Side-chain swaps in an antibody against a cupin type-2 domain-containing protein

The target was a cupin type-2 domain-containing protein from Halobacteria.

Target sequence: MGYRAVDVDSVEPEPDRPCECRKLSDPGELDAAAINRFRAAPGEQLPLAYHYHETQQEAFYVLDGTLAVETPDRTYEVPADDLFVVDPESPQRAYNPEDADAPVTVLAIGTPPAAGDAVAYDPDDE

Starting antibody Fv, numbered sequentially along each chain: VH: EVQLVESGGGLVQPGRSLRLSCTASGFILRRFWMSWVRQAPGKGLEWVAEIKKKSENYHTEYAESVKGRFTISRDDSKSIVYLQMNSLRTEDTALYYCTRYKFSVDPGLTQPAQLLDVWGKGTTVTVSS VL: DIQMTQSPSSVSASVGDRVTITCRASQSIGNWLNWYQQKPGKAPKLLIYAASSLYSGVPSRFSGSGSGTDFTLTISSLQPEDFASYFCQQSYSSPLTFGGGTKVEME

The predicted pose of the binder on its target:
């Protein structure tokens, strides 16, 4: 039995990411899910690339701003205080449009946590 | 149930030809680079050839030891990868594996990581007089 | 071509032992190194990618470290199912090359 509180602002951002990314599961010793906080300036994207997860279900809770999510069928706009859910095998690219007025801040939750699970997706392969 | 199944191996004399086939199931072949890796009896692993996707003009690369003699190809509509092996030599004797590349983009990475995530059980090629 | 030198070629060990395998590249490959396990009569199976990332479904007793030219695979407490051959593989450039393998066998 145990409890951990994590001061998110004291967690060092990951180096060399397309936008600010703080990984929160390890500092909290959270094994059941991957939790990351992203902050993307206009024109920045959350992931390294357009991708899908083989097994992980992922959810984006928008804390501030509006999140754009590119998918093969359409681009979604997800305003603050809304949730966007991505099932396994569903290609997507979450980003903040270049013409946005403000950064977007997102809490990303993935379960199960799975290394090697995110696979680069090329829309030209369709 | 992602699966690769190799076939076409056998016993052949030096100088002859064989064509290996690799049948893919449980995934969309056209989305992936594919390769062949071989293992001589009691020896280590040797990468043989790779073939890229249609968007990369099906570009191929070969190990120096097989260049000019082997040809990798693919038929995405049939979900099959081939290895045409010409002018076979005794040193080509090996178990031949078909393999799939994956490019992982996990959040901890700074660029896509290349790995061979799916392997078949292999097909044996024996080149002997 | 990038040569991968793996040592030792074999190690005798008992269940519960810590086993360390090393792999040296003939030039810097950053962290673009993978580790595979191969049991007799079976295809190789991916354990570690990008030098230190544990592939999903692989037991946490396996770990990888290193960058540049020197890399290590560690099994913290050997289990009966871990008796196998292990191969490193550089994914930095074609042609892809493997280490010569390390056979881990029961003492």

All structures and binding effects described here were predicted, and none was measured.

The first trial made heavy D106→Y / light L54→V, and the prediction was greatly impaired binding. Heavy D106 had rested against target A115 and hydrogen-bonded to the backbone of target G116, while light L54 only grazed A115. The variant could not be placed reliably on the target. Losing the aspartate's hydrogen bond was a plausible cause, though the swaps were not tested separately. The starting antibody remained the working design.

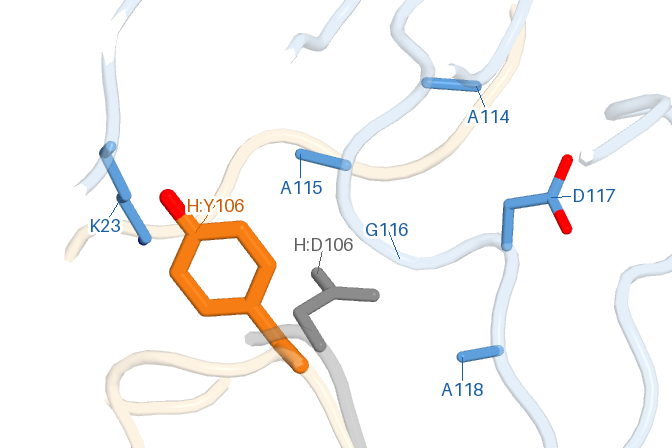
Heavy D106→Y near target A115 and G116, with the old side chain gray, the new one orange and target residues blue. In every panel, a dashed line is a polar contact in that particular model; the text goes by what most predictions agree on, which may be fewer bonds.

Relative to the working design, heavy V105→Y / heavy G108→W made the predicted interaction much weaker. Heavy V105 had nestled among target L48, H51 and A118 to A120, whereas heavy G108 merely brushed target K23. No dependable complex emerged, and the pair was dropped. Tyrosine may have been too large for the space that valine filled.

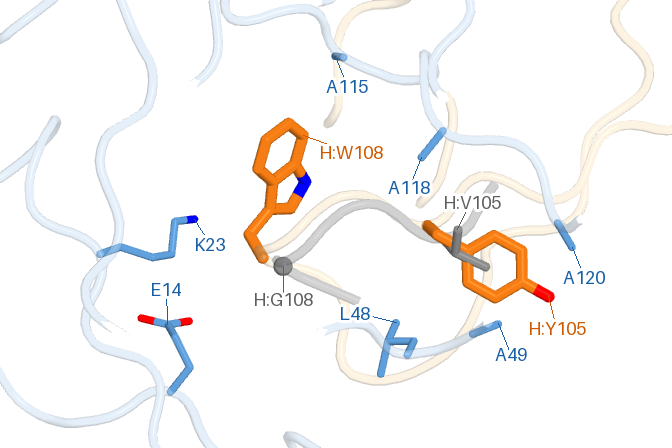
Heavy V105→Y / heavy G108→W with target K23, L48, A118 and A120.

Next came heavy G108→W / heavy T110→S, which helped predicted binding. In CDR-H3, the tryptophan lay against target K23 and A115, while the serine kept threonine's contact with target D16. The added surface may have outweighed heavy D106 losing its contact with target A115. Both swaps entered the working design. Since this tryptophan was tolerated, heavy V105→Y became the likelier cause of the preceding loss.

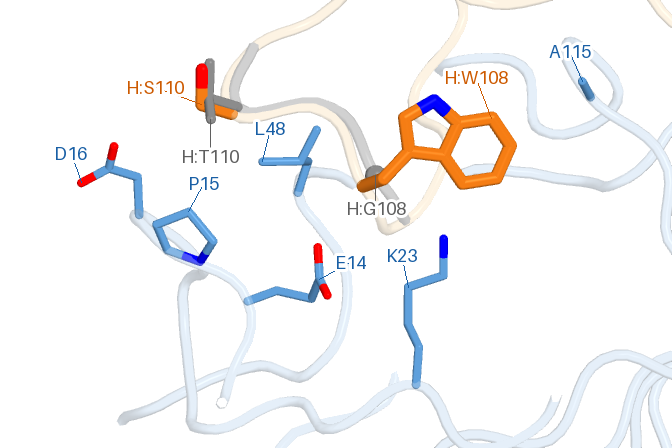
Heavy G108→W / heavy T110→S with target D16, K23 and A115.

On the next prediction, heavy S55→A / heavy S110→D made binding weaker. Heavy S55, in CDR-H2, had hydrogen-bonded to target D122 and D125, which alanine, lacking a hydroxyl, only skimmed. Heavy D110 brought a negative charge close to the equally negative target D16. Either change could have explained the decline, and neither was kept.

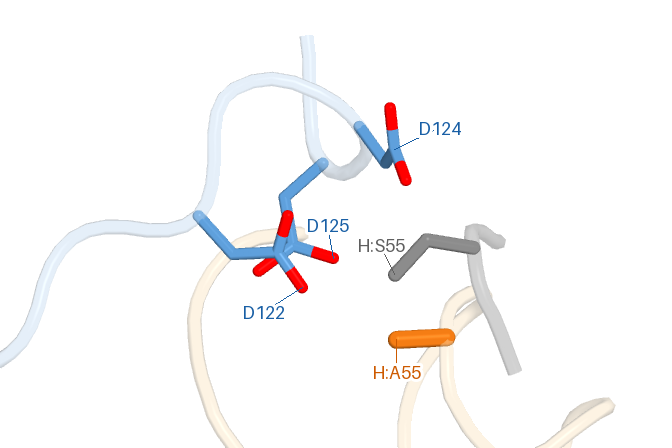
Heavy S55→A beside target D122, D124 and D125.

With heavy W108→I / light Y55→F installed, the antibody was predicted to be a far inferior binder. Isoleucine gave up tryptophan's packing against target K23 and A115, although heavy D106 regained its contact there with A115. Light F55 still lay against target G116, as tyrosine had. Lost packing may have mattered, but so may the missing hydroxyl, and the working design stayed unchanged.

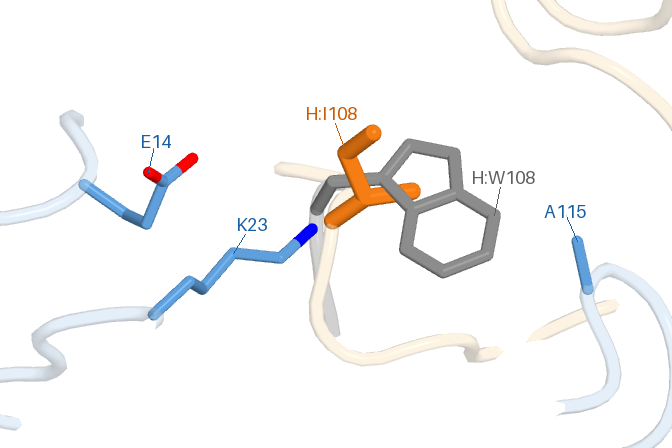
Heavy W108→I near target E14, K23 and A115.

For heavy R30→W / heavy D117→M, the computed result was severely impaired binding. Heavy R30, in CDR-H1, had formed a salt bridge with target E126 and a hydrogen bond to the backbone of target D125. Heavy D117 had sat near the like charge of target E54. The variant had no trustworthy bound structure and was discarded. Any relief from repulsion apparently failed to offset the costs, which probably included the arginine's lost charge.

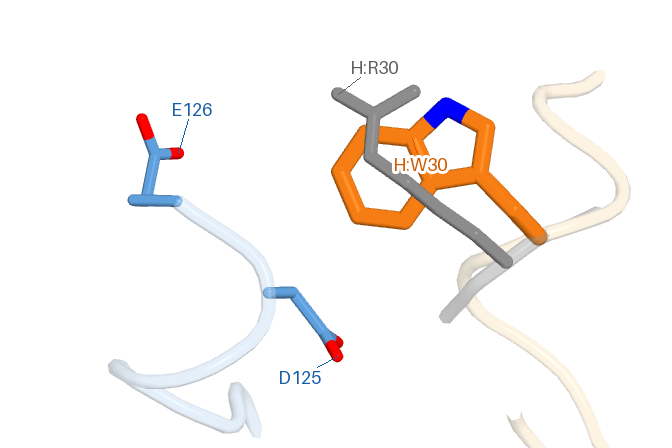
Heavy R30→W beside target D125 and E126.

Compared with the working design, heavy K53→R / heavy F103→L / heavy Q114→T / heavy L115→F made the modelled interaction stronger. Heavy K53 had formed salt bridges with target D122 and D125. Arginine kept the latter and hydrogen-bonded to the backbone of target A120. Heavy L103 preserved phenylalanine's backbone bond to that alanine and also packed against it. Heavy F115 reached target G116 where leucine had made no lasting contact, while heavy position 114 stayed off the interface.

Nearby, heavy K54 and S55 gained backbone hydrogen bonds to target D125, and heavy V105 lost touch with target V119. The gain could not be assigned to any single swap, and all four were carried forward.

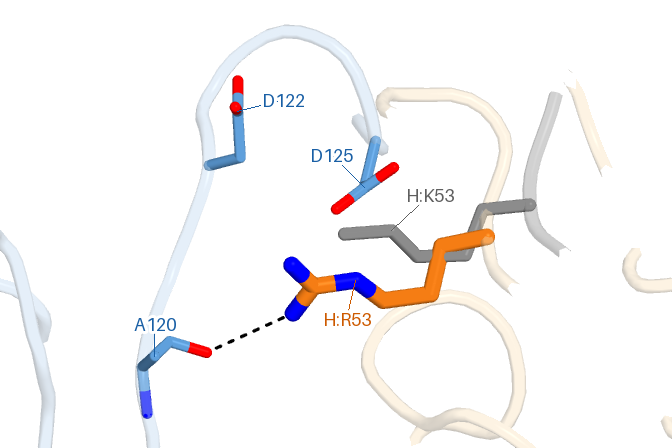
Heavy K53→R with target A120, D122 and D125.

The next trial, light Y49→H / light Y55→D, badly hurt predicted binding. Both tyrosines had leaned on target G116, and the framework residue light Y49 had also bonded to its backbone and touched target A115. No reliable placement was found, and the swaps were set aside. Glycine leaves the backbone exposed, so broad aromatic rings probably suited this patch better than a smaller ring and a charge.

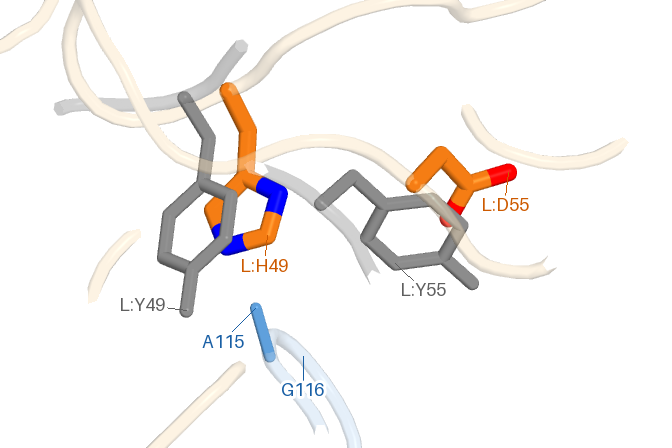
Light Y49→H / light Y55→D near target A115 and G116.

As modelled, heavy L103→H / heavy S110→N made binding weaker. Histidine retained the backbone bond to target A120 but lost leucine's packing there, while asparagine touched target D16 as serine had. Elsewhere, heavy D106 and W108 gained hydrogen bonds, and light S56 lost contact with target A114. The lost packing may have outweighed those bonds, and neither swap was retained.

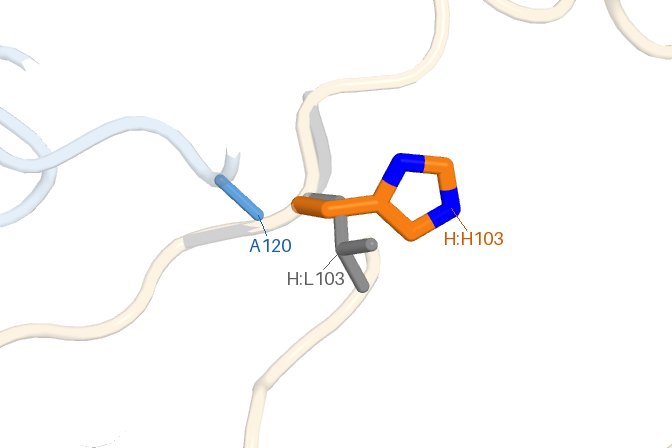
Heavy L103→H beside target A120.

Carrying heavy P107→W / light Y49→L, the antibody was expected to be a much poorer binder. Tryptophan kept proline's backbone bond to target R17 and added contact with target N36, and heavy D106 gained hydrogen bonds. However, light L49 held only target A115, losing tyrosine's packing and bond at target G116, and light S56 let go of target A114 and A115. The light chain's loosened grip was a plausible explanation, and the pair was dropped.

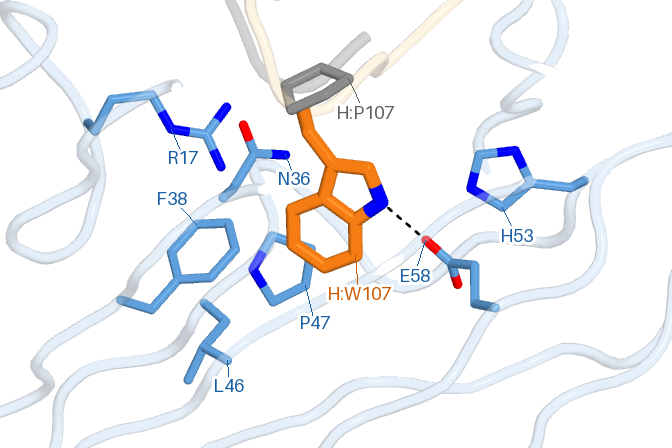
Heavy P107→W among target residues including R17, N36 and F38.

The prediction for heavy S104→N / heavy W108→G was greatly improved binding. Asparagine kept serine's hydrogen bond to the backbone of target A118 and added packing against target G116. Restoring glycine surrendered tryptophan's packing, and heavy P107 lost its bond to target R17, but heavy D106 recovered target A115 and bonded to the backbone of target D117 and A118. The loop may thus have fitted this stretch more closely. Both swaps joined the working design, showing that a residue adopted earlier could later prove dispensable.

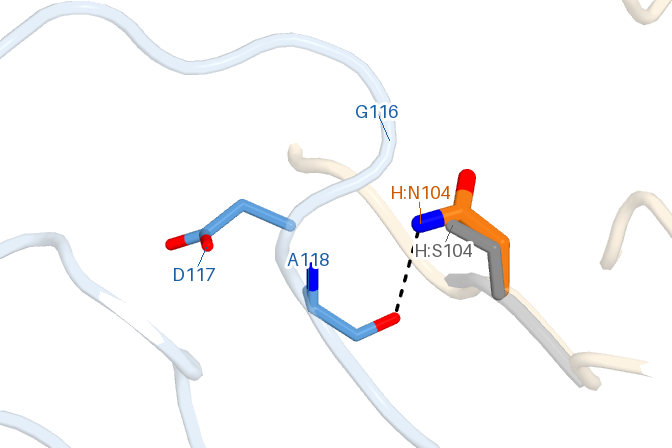
Heavy S104→N with target G116, D117 and A118.

Against the working design, heavy N104→S / heavy V105→A / heavy T114→G / light I29→V made the computed interaction far weaker. Alanine kept the backbone bond to target A118 but lost valine's packing against target L48, H51, A118 and A120. Serine gave up contact with target G116, and heavy D106 lost its bond to target D117. The other two positions made no lasting contact before or after. Reduced packing seemed the likeliest cause, and none of the swaps was kept.

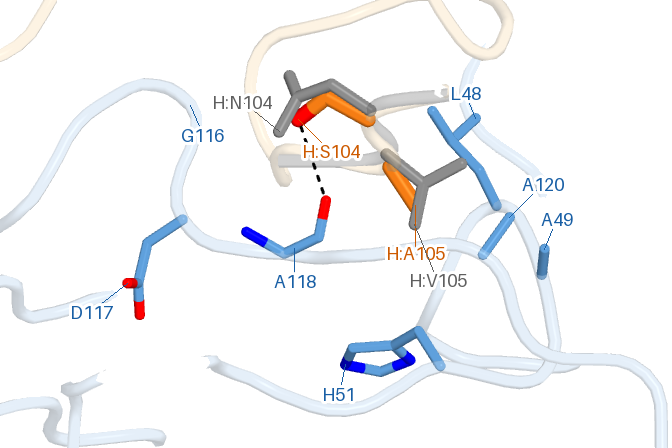
Heavy N104→S / heavy V105→A with target L48, H51, G116, A118 and A120.

Then came heavy R53→L / heavy D106→R, which sharply hurt modelled binding. Leucine could not reproduce the salt bridge from heavy R53 to target D125 or its hydrogen bond to target A120. Heavy D106 had accepted hydrogen bonds from the backbone of target G116, D117 and A118, a role an arginine side chain cannot fill. With no credible bound structure, these explanations remained inferences, and the working design stood.

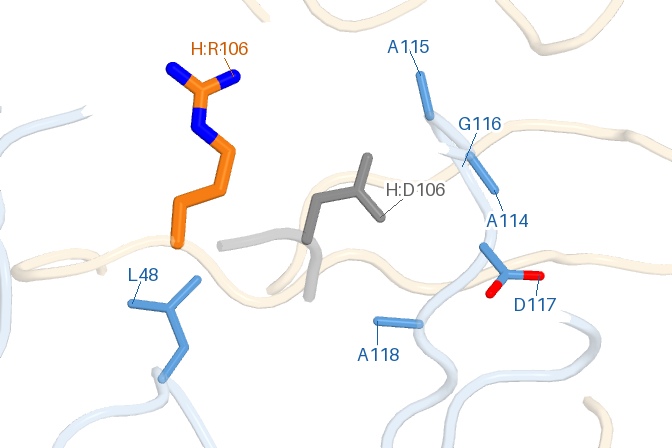
Heavy D106→R, with the variant overlaid on the earlier design's pose, near target A115 to A118.

By prediction, heavy N104→D / heavy G108→M made binding much weaker. Methionine packed against target K23 and N36, where glycine had offered little. Aspartate still touched target G116, but its hydrogen bond moved there from target A118. Heavy V105 also lost its hold on target A118, and heavy D106 its packing against target A115. Lacking asparagine's hydrogen-bond donor, aspartate may have shifted the loop. The pair was not adopted.

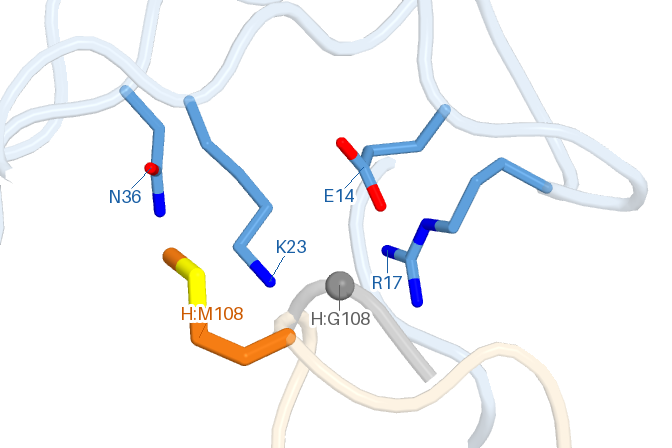
Heavy G108→M near target E14, R17, K23 and N36.

The best design overall carried heavy K53→R / heavy F103→L / heavy S104→N / heavy T110→S / heavy Q114→T / heavy L115→F, with the light chain unchanged. It was predicted to bind far better than the starting antibody, and its interface was modelled with confidence.

Final sequence: VH: EVQLVESGGGLVQPGRSLRLSCTASGFILRRFWMSWVRQAPGKGLEWVAEIKRKSENYHTEYAESVKGRFTISRDDSKSIVYLQMNSLRTEDTALYYCTRYKLNVDPGLSQPATFLDVWGKGTTVTVSS VL: DIQMTQSPSSVSASVGDRVTITCRASQSIGNWLNWYQQKPGKAPKLLIYAASSLYSGVPSRFSGSGSGTDFTLTISSLQPEDFASYFCQQSYSSPLTFGGGTKVEME

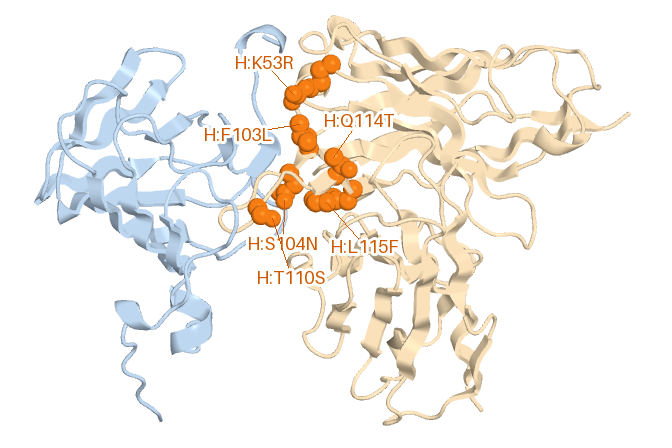
The whole final complex, with the target pale blue, the antibody pale orange and side chains that differ from the start as orange spheres.

The predictions favored a CDR-H3 that closely followed target A115 to A120: leucine at heavy 103 for packing, a neutral amide at heavy 104, a compact hydrophobic valine at heavy 105 and an aspartate at heavy 106 to accept backbone hydrogen bonds. Aromatic rings at heavy 115, light 49 and light 55 covered target G116. Positive side chains at heavy 30, 31 and 53 and a hydroxyl at heavy 55 met the target's acidic tail, while heavy R100 and K102, never varied, paired with target E54.

The predictions disfavored variants that resized heavy V105, replaced heavy D106 or either of those light tyrosines, removed charges or hydrogen bonds facing the tail, or put an acid at heavy 104 or 110. Bulk at heavy 108 brought no consistent benefit. Because the swaps always came in groups, each of these preferences was an inference.